The target was a META domain-containing protein from Acinetobacter.

Target sequence: MKIKIIILALLCTACHEKLLSVEETQKLLSQYIWSYTPPNNDIPIELTFKDNQLGAYVSCNYMGGTYKVIEQKIMIPIFFGDAQACAPHIMRQEHFIKMFFLQPIPFKITSRSSNNPKLIFQKEKQEYIFVGTKLSHKNKS

Starting binder sequence: MSELKKEFVKLMKEAVDNVFKENKELFKEIIEEDPGKAYDFLPALVKEWVMDELFVGGPDAVLKLSPEQINQLMKEYYLEFFKKKYEELLKQ

Modelled complex:
Amino acid sequence: MKIKIIILALLCTACHEKLLSVEETQKLLSQYIWSYTPPNNDIPIELTFKDNQLGAYVSCNYMGGTYKVIEQKIMIPIFFGDAQACAPHIMRQEHFIKMFFLQPIPFKITSRSSNNPKLIFQKEKQEYIFVGTKLSHKNKS
Amino acid sequence: MSELKKEFVKLMKEAVDNVFKENKELFKEIIEEDPGKAYDFLPALVKEWVMDELFVGGPDAVLKLSPEQINQLMKEYYLEFFKKKYEELLKQ
């Protein structure tokens, strides 16, 4: 392979997004509402990150806790919520997200330059893709 | 009170008792660190674990009561059951 072709291939490889520091990760997480709709369900799970707090919402209880970013994992030592009874299918989805964060969970954030970055969790050999939507701001029109 | 509501209240009390039994040492540590904050924090944490136990276990009472009925029963009885166990823990 000619040396020029190798250099071009290396430059394309270098376009991959780099690992973020803990502080950079927390700042990026805080800028979006992260949404995932499980298969065969029409209600998304919404995650928000503010300061060192993770919030989770399906449609009934606000849930969450203090989070830490450690070795490319998110860790939430105590995850709890409002504990109100809701329709059974909502309670099952709330239970899913509680079990989802039961142990430290590997993650990555891709498409960081796009308007809708992706927060991807790896759990039990499955990927769960949360799509980021920028947090609302006051109308500037 | 209906038999179904009586069954739910019994299950709620049993769940509170179980949560305290299984987490005795953890709750003592939280209380020792900051007793005032513990009293504000533990009722919410225990309530979440009680609700999770009741819904994951799937007792007939939970499945047949409406969410509104369940929330009213929790409002009426939960804190009394919590306080009893919390005060018992403080005496140990």

All structures and effects on binding described here were computed predictions, and none was measured.

The first trial put valine in place of the binder's Leu45, which lay against target Phe80, and glutamine in place of its Asn71, which touched target Gln84 and Ala85 and hydrogen-bonded to the latter's backbone. Predicted binding dropped sharply, and the starting design remained the parent sequence. No reliable complex emerged; valine may have been too short for its contact, or glutamine too long.

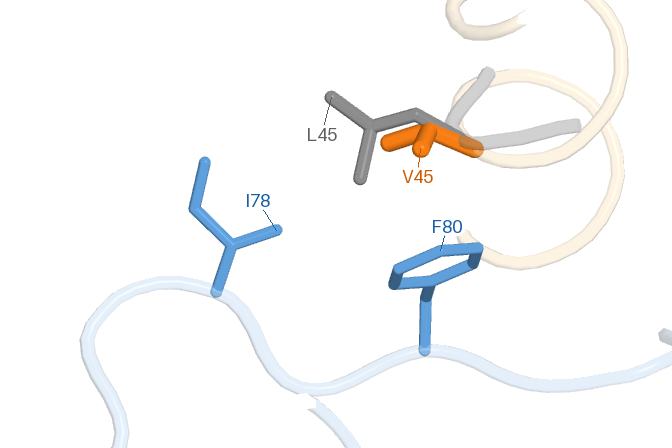
Valine in place of Leu45, overlaid on the parent pose near target Ile78 and Phe80, with the old side chain gray, the new orange and target residues blue. In every panel, a dashed line is a polar contact in that particular model; the discussion ignores those that don't recur across predictions.

The second trial put asparagine in place of Lys47, which touched target Ala83, and aspartate in place of Pro67, which rested on target Ala85 and Cys86. Introducing them greatly decreased predicted affinity. The binder's placement became uncertain, perhaps because a carboxylate suited that nonpolar contact poorly.

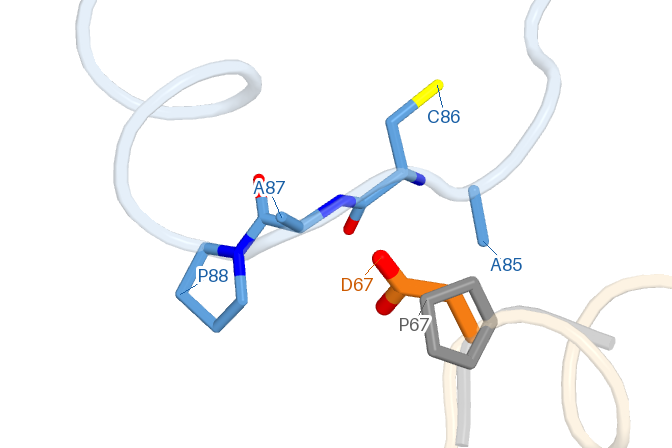
Aspartate in place of Pro67, overlaid on the parent pose beside target Ala85 through Pro88.

The third trial combined glutamate in place of Phe41, which met target Ile78 and Phe80, with alanine in place of Ile70, which met target Ala85. The prediction was a steep decline from the parent sequence. No dependable arrangement was found, plausibly because both replacements removed hydrophobic surface.

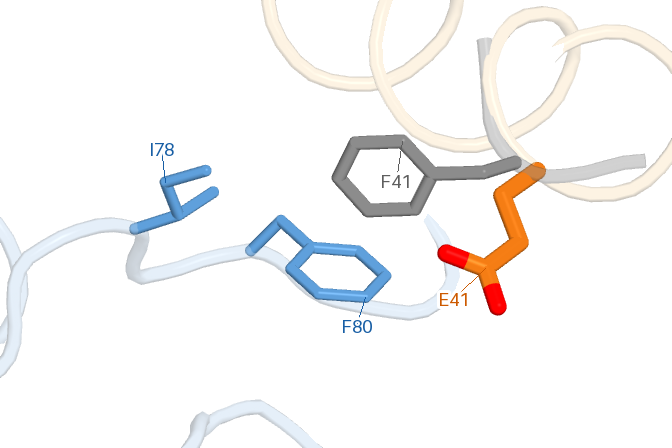
Glutamate in place of Phe41, overlaid on the parent pose near target Ile78 and Phe80.

In the fourth trial, tyrosine in place of Phe55, which contacted target Ala85 and Met91, accompanied isoleucine in place of the hydrogen-bonding Asn71. Modelled binding fell far below that of the parent sequence. The contacts were unresolved, but an isoleucine side chain cannot hydrogen-bond, which probably contributed.

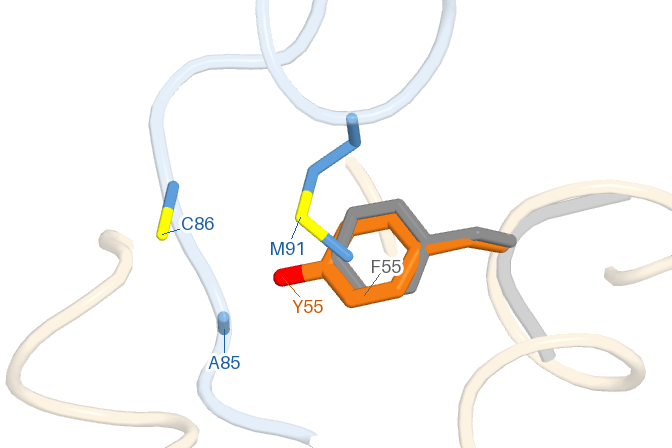
Tyrosine in place of Phe55, overlaid on the parent pose near target Ala85, Cys86 and Met91.

The fifth trial put tyrosine in place of Met51, which lay across target Ala83 and Ala85, and phenylalanine in place of Asn71, on the same target loop. These replacements greatly lowered the expected affinity. The binder found no clear position, and two rings may have crowded a closely fitted site.

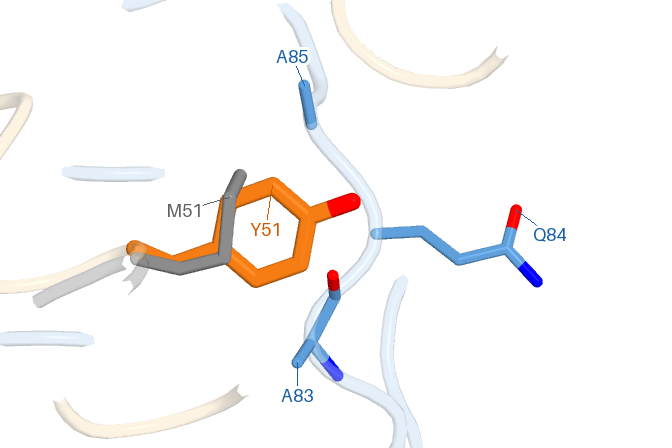
Tyrosine in place of Met51, overlaid on the parent pose near target Ala83, Gln84 and Ala85.

The sixth trial altered two neighbors of target Ala85, with leucine in place of Ile70 and serine in place of Asn71. The computed result was a large decline from the parent sequence. Even these conservative replacements left the complex ill defined, possibly because serine could not reach the target backbone.

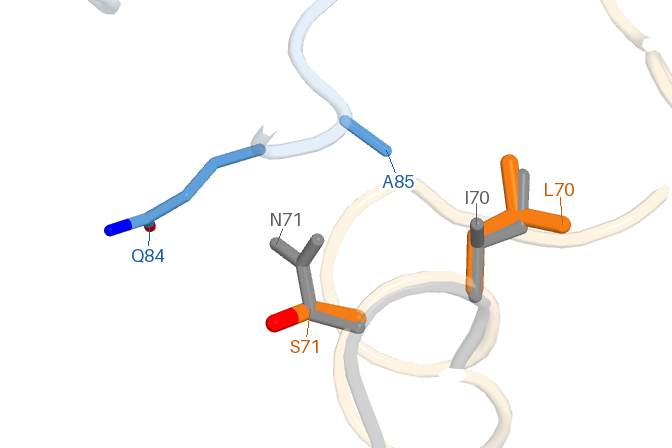
Leucine in place of Ile70 and serine in place of Asn71, overlaid on the parent pose near target Gln84 and Ala85.

The seventh trial put tyrosine in place of Leu45, beside target Phe80, and histidine in place of Asn71, beside target Gln84 and Ala85. Predicted binding dropped steeply. No trustworthy structure resulted; as in the first trial, one or both positions may have required a particular shape.

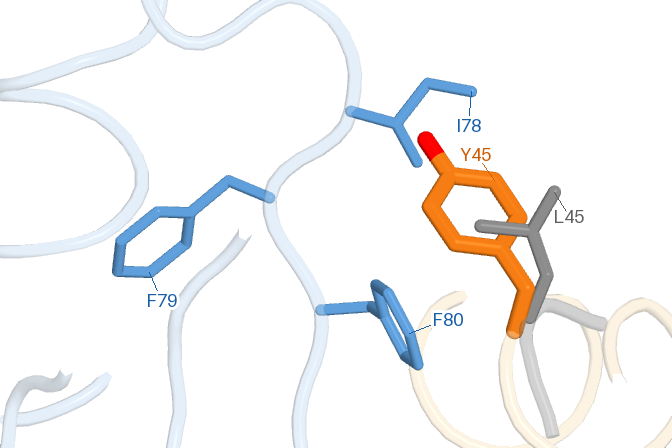
Tyrosine in place of Leu45, overlaid on the parent pose near target Ile78, Phe79 and Phe80.

The eighth trial put leucine in place of Ala44, which grazed target Phe80, and glutamate in place of Gly58, a loop residue without a consistent partner. Introducing them increased predicted affinity, and this variant became the parent sequence. Leu44 made no lasting contact, but Glu58 formed a salt bridge with target Arg92, and binder Glu48 now touched target Gly81. The charge pair was the likelier cause, although it was not tested alone.

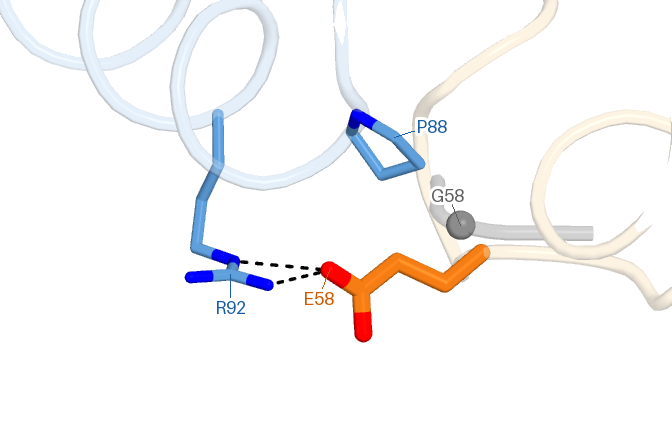
Glutamate in place of Gly58 near target Pro88 and Arg92, with the earlier binder overlaid on the new pose.

The ninth trial combined tryptophan in place of Glu58, the partner of target Arg92, with glutamate in place of Asn71, bonded to target Ala85. The prediction showed a severe decline from the parent sequence. The binder could not be placed reliably, presumably having lost both a salt bridge and a hydrogen-bond donor.

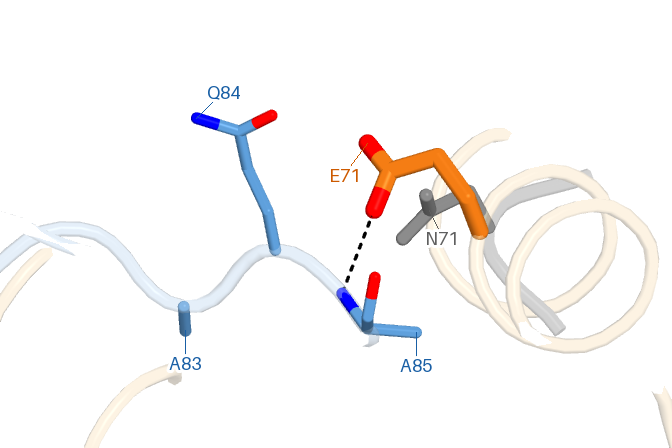
Glutamate in place of Asn71, with target Ala83, Gln84 and Ala85.

The tenth trial put arginine in place of the salt-bridging Glu58 and methionine in place of Leu63, which leaned on target Pro88 from the binder's third helix. Computed binding dropped. Met63 kept that contact, whereas Arg58 found no partner and binder Glu48 left target Gly81. Reversing the charge opposite target Arg92 was the probable cause.

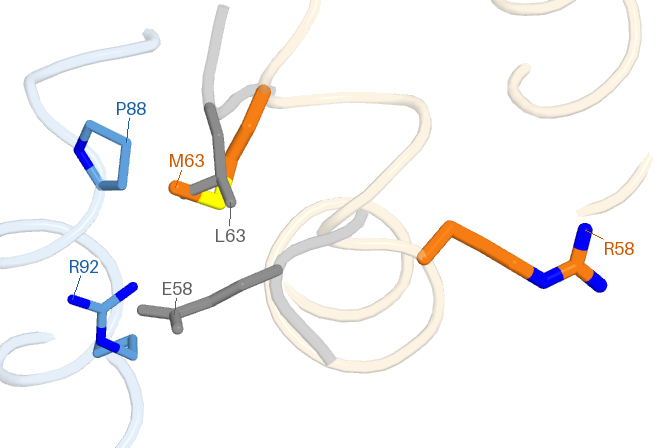
Arginine in place of Glu58 and methionine in place of Leu63, with target Pro88 and Arg92.

The eleventh trial put tyrosine in place of Phe55, then touching target Ala85, Pro88 and Met91, and asparagine in place of Glu58, opposite target Arg92. Together they greatly reduced modelled affinity. Losing the charge may have mattered, but no well-defined complex was available to explain so large a fall.

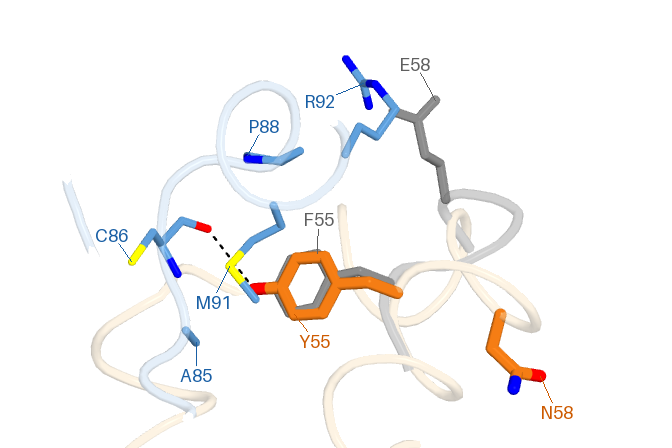
Tyrosine in place of Phe55 and asparagine in place of Glu58, with target Ala85, Pro88, Met91 and Arg92.

The twelfth trial put tyrosine in place of Glu48, which touched target Phe80 and Gly81 and paired with target Lys98, and threonine in place of Val56, which brushed target His95. The prediction was a large improvement, and the variant became the parent sequence. Tyr48 lay against target Met63, Phe79, Phe80 and Gly81, while Thr56 stayed marginal. Binder Trp49 gained a hydrogen bond to the backbone of target Phe79, Asn71 gained one to target Gln84, and Glu58 settled against target Arg92. Broad aromatic packing apparently outweighed the lost salt bridge, though a contribution from threonine could not be excluded.

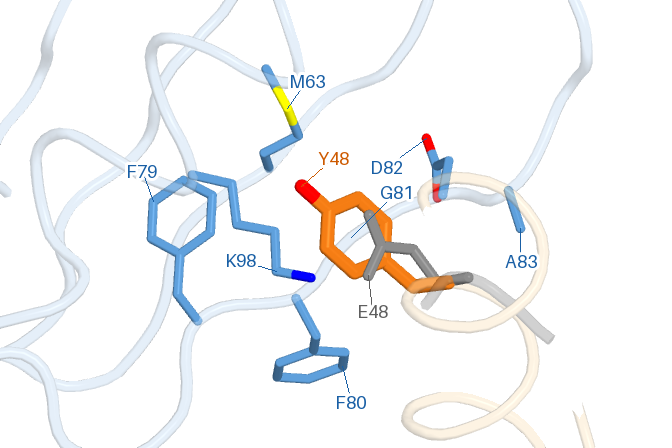
Tyrosine in place of Glu48, with target Met63, Phe79, Phe80, Gly81 and Lys98.

The thirteenth trial put isoleucine in place of Phe55, which contacted target Ala85 and Met91, and lysine in place of Glu58, paired with target Arg92. Predicted binding fell sharply. Ile55 reached only target Met91, Lys58 had no stable partner, and Asn71 lost its bond to target Gln84, although Thr56 now met target His95. Reduced packing probably compounded the charge reversal.

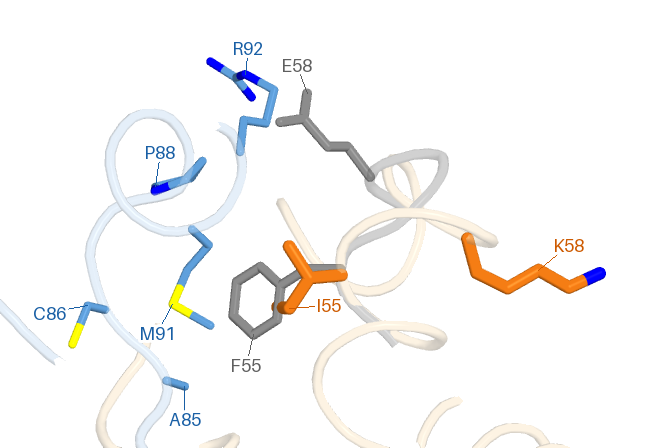
Isoleucine in place of Phe55 and lysine in place of Glu58, with target Ala85, Met91 and Arg92.

The fourteenth trial put lysine in place of Leu44, which skimmed target Gly81, and leucine in place of Trp49, bonded to the backbone of target Phe79. Introducing them raised the expected affinity, and both were carried into the parent sequence. Lys44 only brushed target Gly81, and Leu49 gave up the hydrogen bond for a glancing contact with target Lys98. The contacts did not explain the gain.

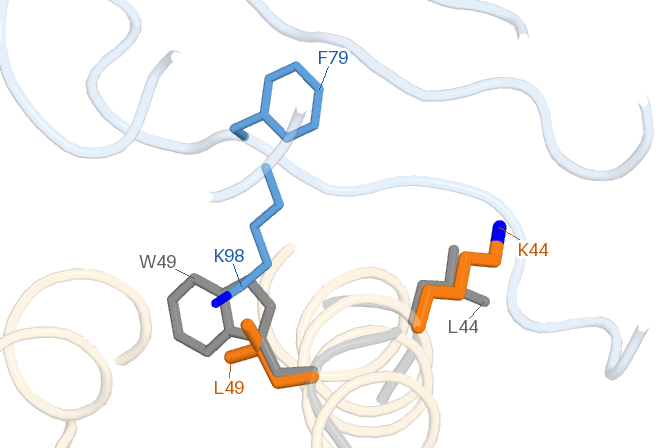
Lysine in place of Leu44 and leucine in place of Trp49, with target Phe79 and Lys98.

The fifteenth trial combined tyrosine in place of Phe55, seated on target Ala85, Pro88 and Met91, with lysine in place of the salt-bridging Glu58. The computed outcome was a decline from the parent sequence. Tyr55 kept those contacts and hydrogen-bonded to the backbone of target Cys86, and Thr56 met target His95, but Lys58 was disengaged. Tyrosine could evidently fit here, which pointed to the missing salt bridge.

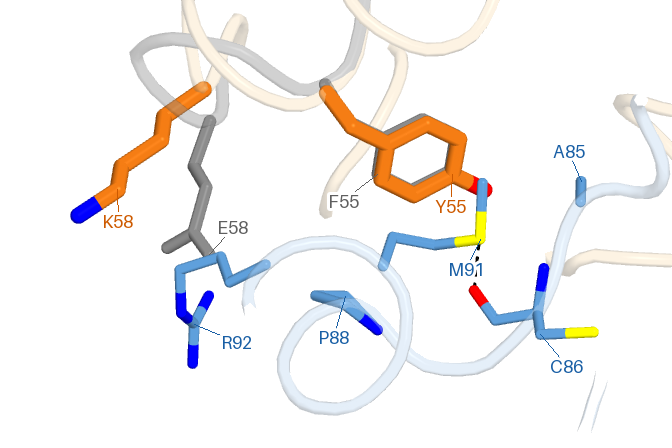
Tyrosine in place of Phe55 and lysine in place of Glu58, with target Ala85, Cys86, Pro88, Met91 and Arg92.

The sixteenth trial put tyrosine in place of Asp52, which hydrogen-bonded to target His95 and paired with target Lys98, and again lysine in place of Glu58, opposite target Arg92. Modelled binding dropped steeply. Tyr52 touched the same residues without either polar interaction, and Lys58 was unpaired, although Thr56 met target His95. Since the preceding trial shared Lys58, tyrosine seemed costlier at position 52 than at 55.

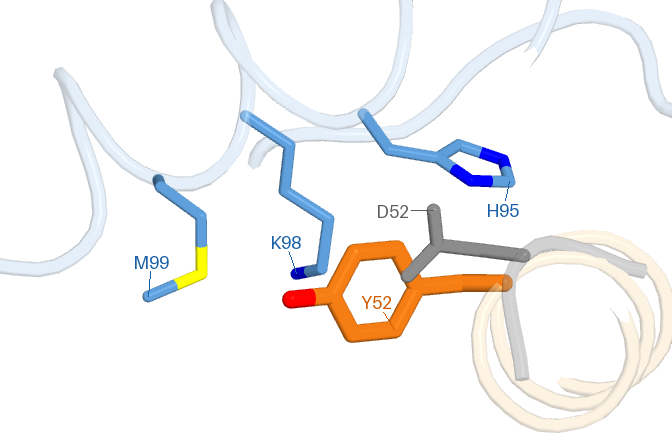
Tyrosine in place of Asp52, with target His95, Lys98 and Met99.

The seventeenth trial put tyrosine in place of Leu63, on target Pro88, and alanine in place of Pro67, on target Ala85 and Cys86. The replacements decreased predicted affinity. Tyr63 kept its contact and hydrogen-bonded to target Arg92, and Thr56 bonded to target His95, but Ala67 no longer reached target Cys86. The added bonds perhaps failed to offset the loss of proline's packing and rigidity.

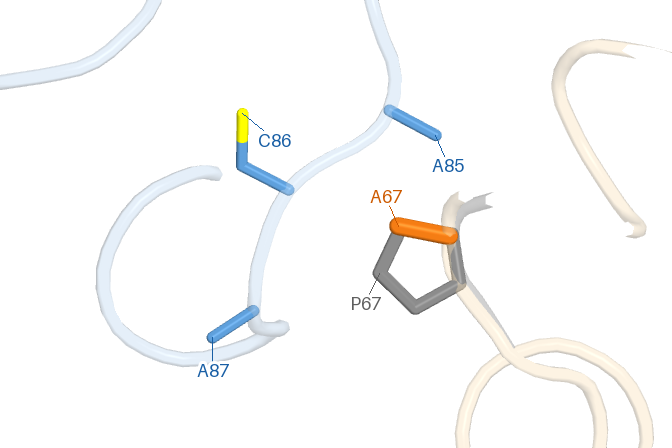
Alanine in place of Pro67, with target Ala85, Cys86 and Ala87.

The eighteenth trial put tyrosine in place of Asp52, the partner of target His95 and Lys98, and methionine in place of Phe55, on target Ala85, Pro88 and Met91. The prediction was a large decline from the parent sequence. The binder shifted: Tyr52 lay on target Met91, Arg92 and His95, and Met55 missed target Pro88. Binder Met51 and Glu58 gained contacts, but Leu45 left target Ile78 and Phe80, and Tyr48 left target Met63. The original pair probably helped hold the second helix in register.

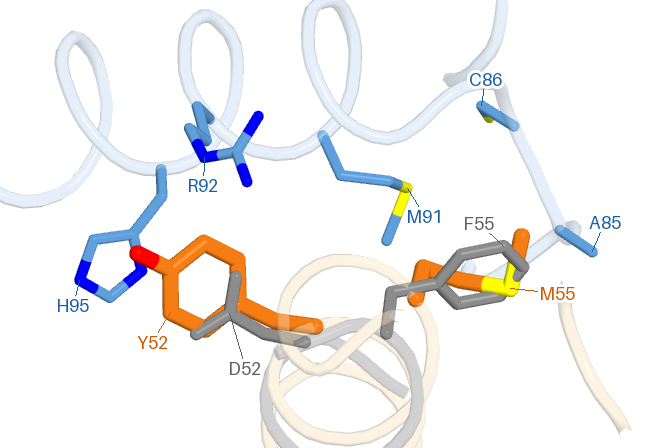
Tyrosine in place of Asp52 and methionine in place of Phe55 near target Ala85, Met91, Arg92 and His95, with the earlier binder overlaid on the new pose.

The best design, predicted to bind far better than the start, came from the fourteenth trial and carried Lys44, Tyr48, Leu49, Thr56 and Glu58.

Its sequence was: MSELKKEFVKLMKEAVDNVFKENKELFKEIIEEDPGKAYDFLPKLVKYLVMDELFTGEPDAVLKLSPEQINQLMKEYYLEFFKKKYEELLKQ

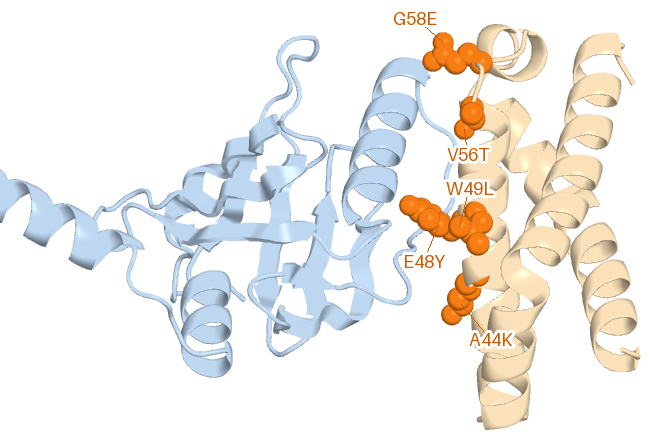
The whole final complex, with the target pale blue, the binder pale orange and side chains that differ from the start as orange spheres.

The predictions favored a binder that covered the target loop from Ile78 to Cys86 with closely fitted, largely nonpolar side chains. Binder Phe41, Leu45 and an aromatic Tyr48 surrounded target Phe80, while binder Met51, Phe55, Pro67 and Ile70 gathered around target Ala85, whose backbone was held by the amide of Asn71. Acidic residues were preferred alongside, with Asp52 facing target His95 and Lys98, and Glu58 facing target Arg92.

The predictions disfavored replacing Asn71, removing either acid, and shrinking or charging the nonpolar residues on the target loop, and added hydrogen bonds did not reliably compensate. Because every trial paired two replacements, these preferences remained inferences, firmest at binder positions 58 and 71, where many different variants agreed.